# Fitting a nanobody to a nucleotidyl transferase domain

The starting design is a 114-residue nanobody set against a polymerase nucleotidyl transferase domain-containing protein from unclassified Elusimicrobiota, possibly just one domain of it. All structures and outcomes here are a structural model's predictions, plausible but never measured.

Target sequence: MSKKINRKIKQYLKEINSLLPIKYAYVFGSYMNKHYDPLASDIDIAIFSNTINIKNRHDYTKMCIKSIFKYHLDIQPLLFNTRDLVATGNTFIEQEIKTRGHKIWG

Starting design: QVQLVESGGGLVQVGGSLRLSCVVSGSIGGYYRMGWYRQAPGKRREMVADILSDGDSYYAGSVKGRFTISRDNAKKTSYLQMNNVKPEDTGVYYCRLSDYAPYWGQGTQVTVSS

Folding the sequences together gives this model.
Amino acid sequence: MSKKINRKIKQYLKEINSLLPIKYAYVFGSYMNKHYDPLASDIDIAIFSNTINIKNRHDYTKMCIKSIFKYHLDIQPLLFNTRDLVATGNTFIEQEIKTRGHKIWG
Amino acid sequence: QVQLVESGGGLVQVGGSLRLSCVVSGSIGGYYRMGWYRQAPGKRREMVADILSDGDSYYAGSVKGRFTISRDNAKKTSYLQMNNVKPEDTGVYYCRLSDYAPYWGQGTQVTVSS
């Protein structure tokens, strides 16, 4: 992972954290593949917060998306409640985030 | 299982117009984000436009004022209206859906001829 890109991602997460307390965050998806396609620009980030629930996830997702544009990165945020990280039966979180992802916060 | 199918790609003359569609099948969450990306040969795949479930939309600077993203939530469809196309708009256009997980379509080719 580029040091410049990693620094920008952490700056983004620090800004988000001031508005939405982040417990953990992971980079995942095609960006994390060792045979990474250098032409893919999207950076998938899973954000885990105790604040997120079904009722407020949409509004917080809007906030996260609106904050991206100043960093000139193609960040794709996905928001979860922290309990989803330890819940059983979520194959996407288990495989794509926990196994293949990279924790970048918490 | 969620599937995304793009359509409407093809050959278009410089200065012309083309409309792309992306239909989502399967179960989606309570809200979702749809977008269009493009990739020219030898270049990075880039965001073209995003639209949220409430209609708020965002554009890459290179297409702002020429392209319009819209969505029909009842049909689970997003549209990309491409006007005043330029040679640099040539590429494969991909639909993306982001909700509880990210999903991509297979892509549709757009070729701008002079």

Numbering is sequential along each chain, with no antibody scheme. The binder's CDR1 and CDR2 lie along the target helix bearing H58, K62 and I65. CDR3 reaches target R57, the acidic D42 and D44, and the aromatic F28, F80 and F92. In the binder's framework, Y37 hydrogen-bonds to target Q76, while R44 and R45 meet the target loop from L39 to D42.

Each variant is made from, and compared with, the reference: the best design so far.

## Charged contacts in CDR3 and CDR2

Binder R96 forms salt bridges with target D42 and D44 and rests against Q76, while binder D99 grazes target L78. Does combining R96→Y and D99→L loosen the binder's hold?

Result: Yes, the predicted hold is reduced, and the starting design remains the reference. No reliable pose emerges. Tyrosine cannot replace arginine's charge, though either substitution could be responsible.

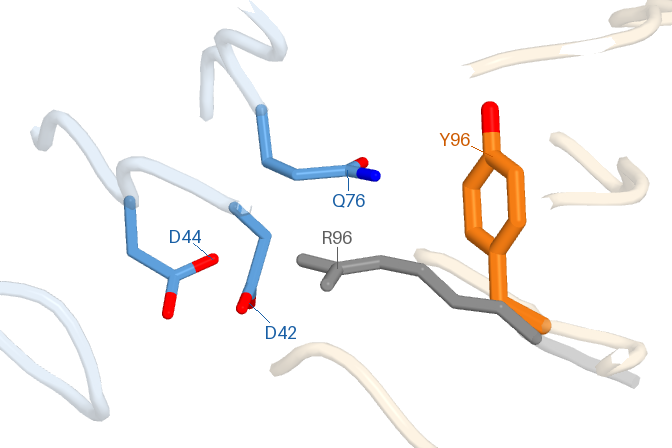
R96→Y near target D42, D44 and Q76, with the old side chain gray, the new one orange and target residues blue. Throughout, dashed lines are the polar contacts of just the one model drawn; some don't hold up in repeat predictions, and the text doesn't count them.

Binder D54, in CDR2, forms a salt bridge with target K62. Is D54→W bad news for binding?

Result: Yes, it is predicted to be bad news. The binder's placement becomes uncertain, plausibly because a bulky, neutral ring leaves the lysine short of a charged partner.

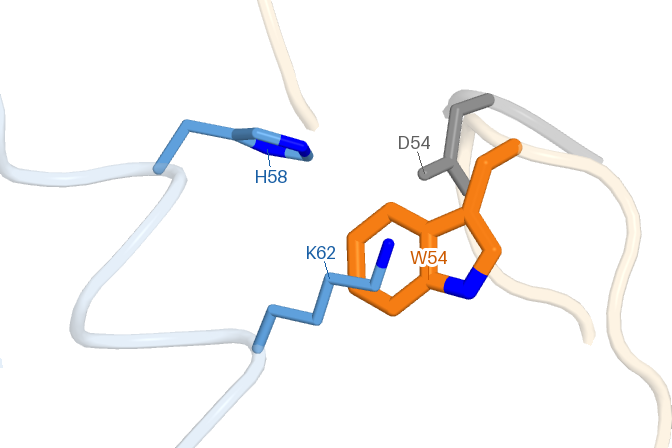
D54→W near target H58 and K62.

Binder L52 lies against target K62, and binder S98 brushes target L78. Is L52→Y with S98→T a neutral change?

Result: No, it is predicted to be detrimental. Without a dependable pose, there are no contacts to explain the loss or assign it to either substitution.

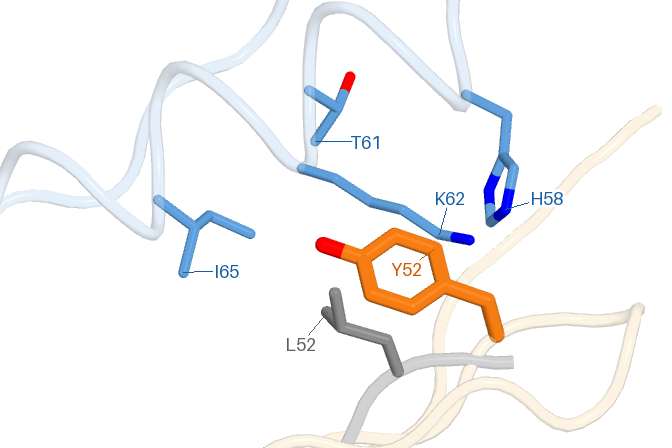
L52→Y near target H58, T61, K62 and I65.

Binder R96 still bridges target D42 and D44. Would R96→S alone make a stronger or weaker binder?

Result: Weaker, by prediction, with no settled pose. Both a large and a small uncharged replacement have now fared worse, suggesting that this acidic pair needs arginine's charge and reach.

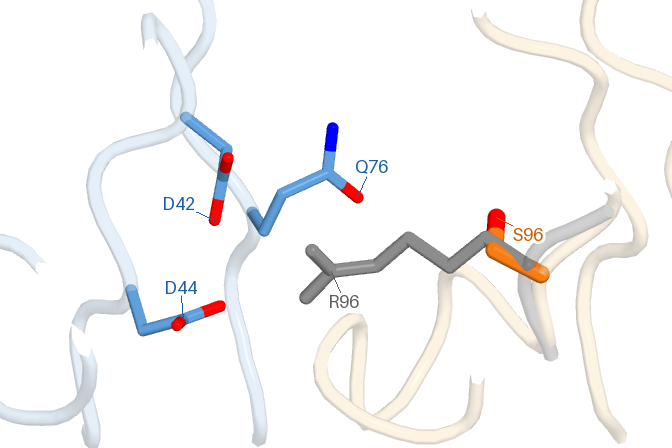
R96→S, laid onto the earlier design's pose, near target D42, D44 and Q76.

## Around target R57

Binder Y32, in CDR1, has no consistent contact with the target. Would you rate Y32→D positive, negative or null for affinity?

Result: Positive, the model predicts, and this variant becomes the reference. D32 forms a salt bridge with target R57, so the gain probably comes from giving an idle position a complementary charge.

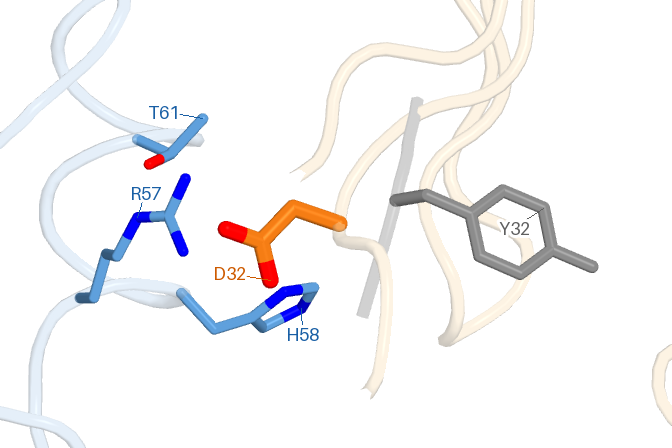
Y32→D near target R57, H58 and T61.

In this reference, binder Y100 only skims target R57, F80, N90 and F92. Is Y100→W good or bad for binding?

Result: Neither, as modelled, so Y100 stays. The larger ring settles against target R57, but that contact brings no clear advantage here.

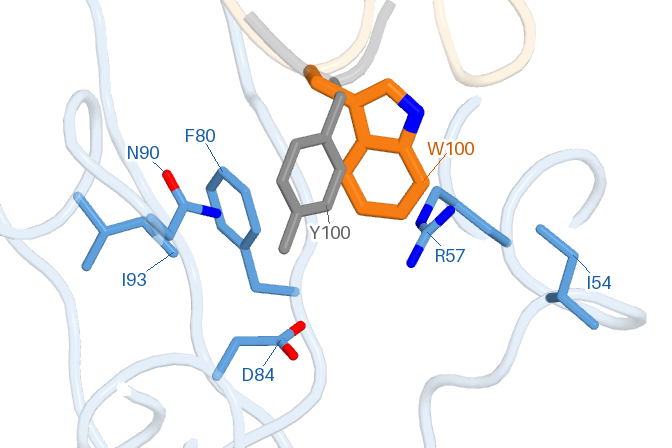
Y100→W near target R57, F80 and N90.

## The end of CDR3 and the edge of CDR2

Binder Y59 makes no lasting target contact, while binder P102 sits against target L78 and F92. Do Y59→F and P102→K together weaken the hold?

Result: Yes, the computed hold is weaker, and the pose is unreliable. A charged lysine probably suits those hydrophobic neighbours poorly, although F59 may contribute.

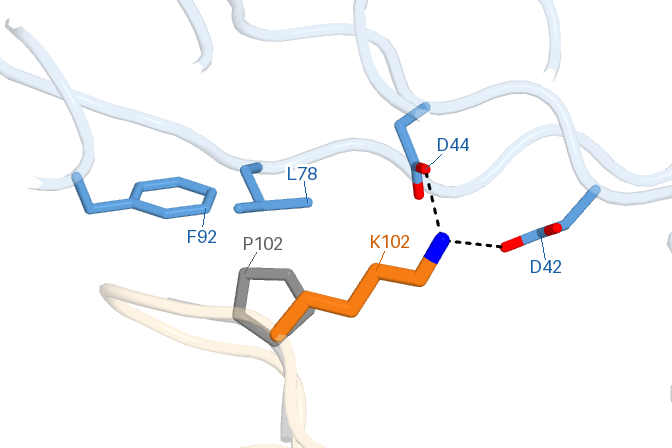
P102→K near target D42, D44, L78 and F92.

Binder Y58 lies across target I65, K66 and F69, and binder P102 still meets target L78 and F92. Is Y58→R with P102→N bad news?

Result: Yes, the prediction is unfavourable, with no trustworthy placement. Polar asparagine may be a poor match for the hydrophobic patch, but the pairing prevents a verdict on either substitution.

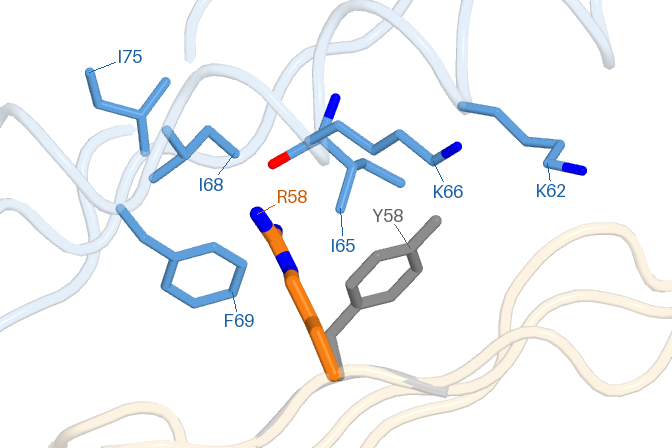
Y58→R, laid onto the earlier design's pose, near target I65, K66 and F69.

Consider binder P102 by itself, against target L78 and F92. Is P102→V neutral for binding?

Result: No, it is predicted to be beneficial, and V102 joins D32 in the reference. Valine nestles against target F28 and F92. A compact hydrocarbon side chain seems to suit these rings, consistent with the poorer showing of the lysine and asparagine variants.

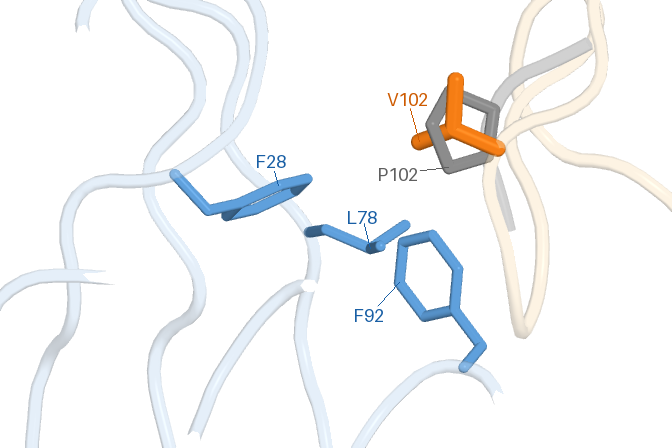
P102→V near target F28, L78 and F92.

## CDR1 and the middle of CDR3

Binder R33 leans on target I65 and hydrogen-bonds to Q76. Would R33→Y give a stronger or weaker binder?

Result: Neither; predicted binding is comparable, and R33 stays. Tyrosine contacts target T61 and I65 and hydrogen-bonds to the backbone of P77. Reach and a polar tip may matter more here than charge.

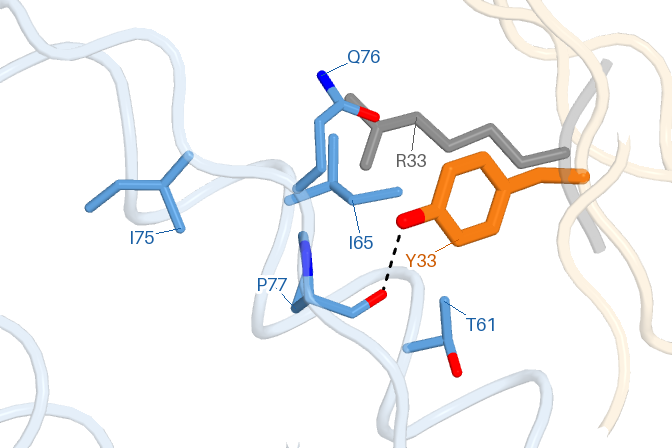
R33→Y near target T61, I65, Q76 and P77.

Binder A101 touches target F92. How would you rate A101→Y for affinity: positive, negative or null?

Result: Strongly negative, in the prediction. No convincing pose remains, perhaps because the space holding alanine's methyl group cannot take a ring.

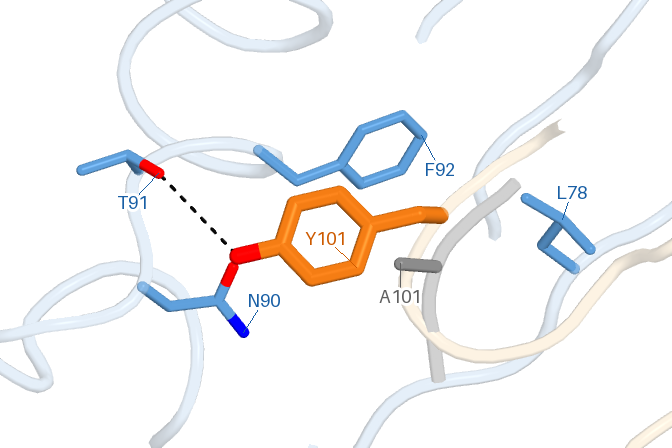
A101→Y near target L78, N90, T91 and F92.

Binder S98 makes only glancing contact with target L78. Is S98→D good or bad for binding?

Result: Neither, by prediction, so S98 is kept. Aspartate rests on target L78, while binder R96 stops packing against target Q76. The two changes may offset each other.

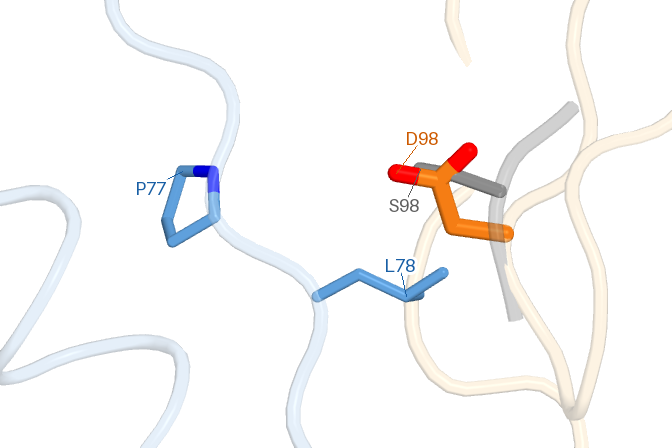
S98→D near target P77 and L78.

Return to binder A101, beside target F92. Does A101→E reduce the hold?

Result: Yes, the predicted hold falls sharply, and the model cannot place the binder reliably. Glutamate brings both bulk and charge to an aromatic surface, and either could be the trouble.

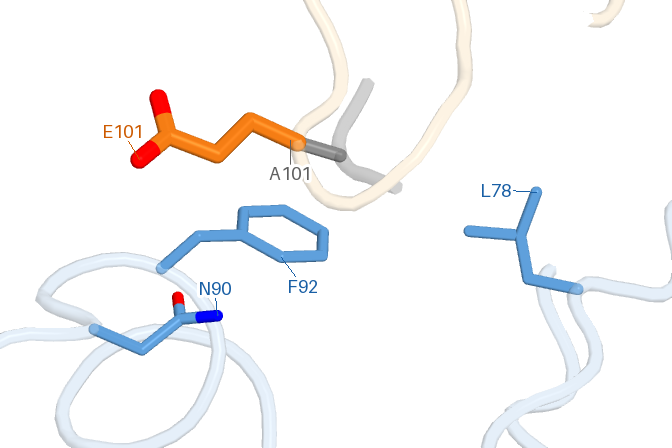
A101→E near target L78, N90 and F92.

At that same contact between binder A101 and target F92, is A101→L bad news?

Result: Yes, very bad news for predicted binding, again without a stable pose. Since aromatic, acidic and aliphatic replacements all fare badly, size is the likeliest common cause.

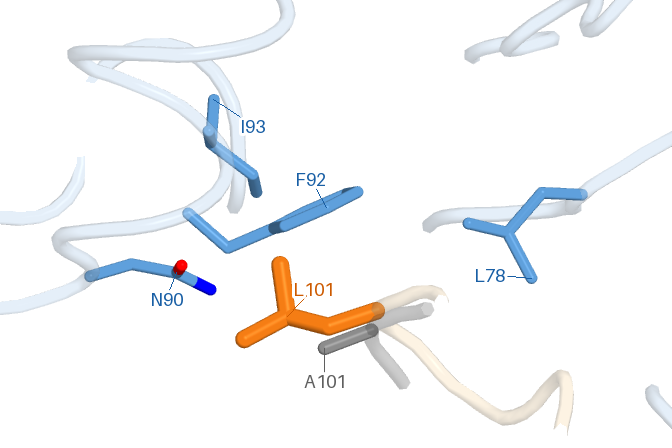
A101→L, laid onto the earlier design's pose, near target L78, N90, F92 and I93.

Binder R33 still contacts target I65 and Q76. Is R33→A a neutral change?

Result: No, it is modelled as detrimental. Alanine makes no steady contact, and a new hydrogen bond from binder R96 to target Q76 apparently does not compensate. Taken with tyrosine, this suggests position 33 needs enough length to reach the target.

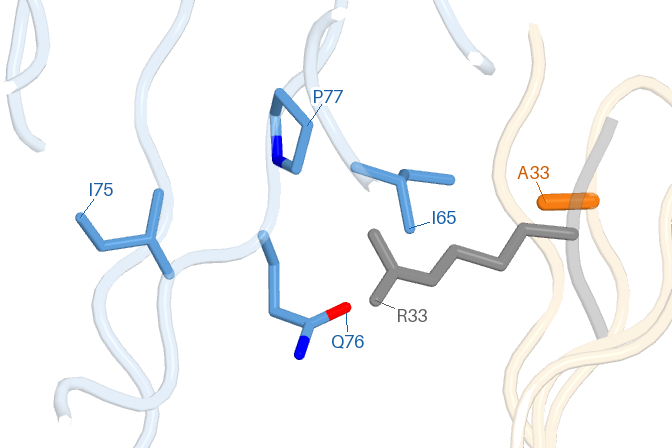
R33→A near target I65, Q76 and P77.

## The target helix from R57 to I65

In the current reference, binder Y58 rests on target I65 and binder Y100 on target R57. Would Y58→R with Y100→W make a stronger or weaker binder?

Result: Stronger, by prediction, and both enter the reference. R58 keeps the contact with target I65, while W100 spans target R57 and F80. That broader packing may help, but tryptophan alone was neutral before V102 arrived, so neither substitution can take the credit. The gain also casts suspicion on N102 in the earlier R58 variant.

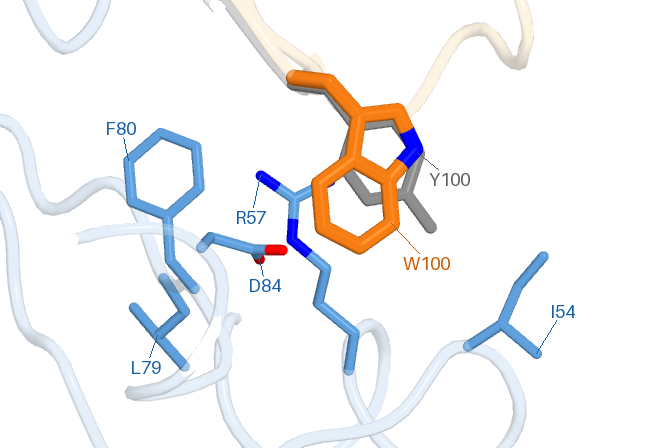
Y100→W near target I54, R57 and F80.

Binder D50 just reaches target Q76, and binder L52 lies against target H58, K62 and I65. Would you rate D50→L with L52→F positive, negative or null?

Result: Positive for predicted affinity, and both are carried forward. F52 keeps the same three partners, L50 grazes target I65 and Q76, and binder R58 loses its contact with I65. A more hydrophobic surface may suit this helix, though the two effects cannot be separated. A ring evidently can fit at 52, so size alone is unlikely to explain the earlier tyrosine variant.

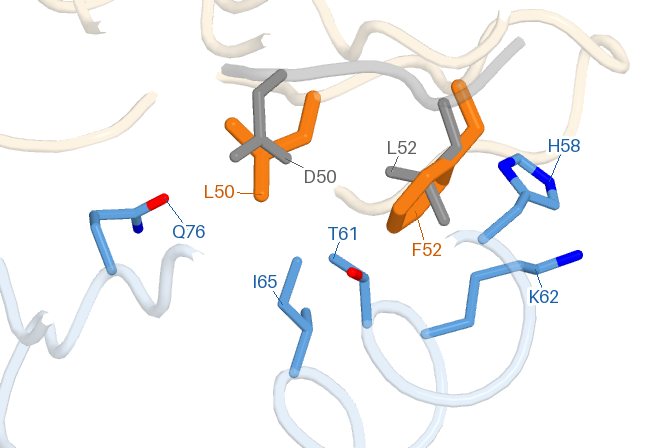
L52→F and D50→L near target H58, K62, I65 and Q76.

Binder D99 now holds target R57 through a salt bridge and a backbone hydrogen bond. Is D99→W good or bad for binding?

Result: Bad, the model predicts, so D99 stays. The backbone bond survives but the salt bridge disappears, which probably accounts for the loss.

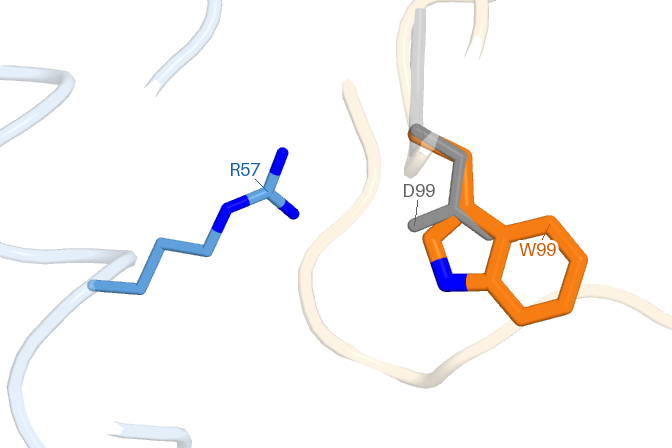
D99→W near target R57.

## What this target wants from a binder

The best design carries Y32→D, D50→L, L52→F, Y58→R, Y100→W and P102→V. Its predicted binding is far better than the starting design's, and its interface is modelled with confidence.

Final design: QVQLVESGGGLVQVGGSLRLSCVVSGSIGGYDRMGWYRQAPGKRREMVALIFSDGDSRYAGSVKGRFTISRDNAKKTSYLQMNNVKPEDTGVYYCRLSDWAVYWGQGTQVTVSS

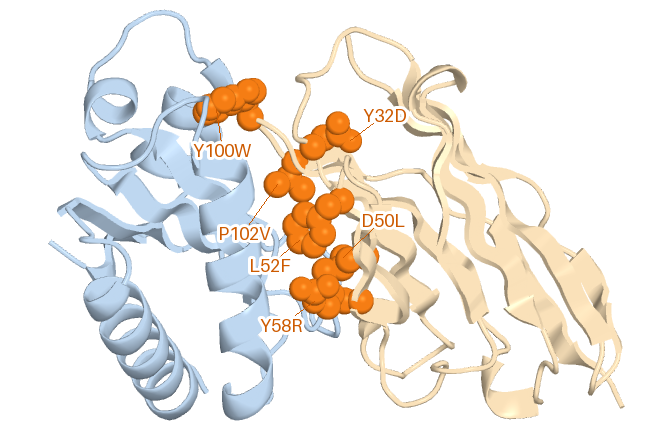
The final complex, with the target pale blue, the binder pale orange and side chains that differ from the start as orange spheres.

The predictions favor matched charges: binder R96 against target D42 and D44, binder D54 and D56 against target K62, and an acid beside target R57. Binder D32 supplied that acid when introduced, but D99 makes the salt bridge in the final design.

They also favor carefully sized nonpolar contacts: alanine at binder 101 against target F92, valine at 102 against target F28 and F92, and an aromatic at 100 against target R57 and F80. Binder F52, introduced with L50, covers the target helix, and position 33 needs a long side chain, arginine or tyrosine, to reach target I65. Binder Y31, Y37, R44 and R45 keep contacts throughout the comparison of start and finish, but were never varied.

The predictions argue against removing the charges at binder 54, 96 or 99, shortening 33 to alanine, and, less certainly, putting a polar side chain at 102. Most strongly, they argue against enlarging A101.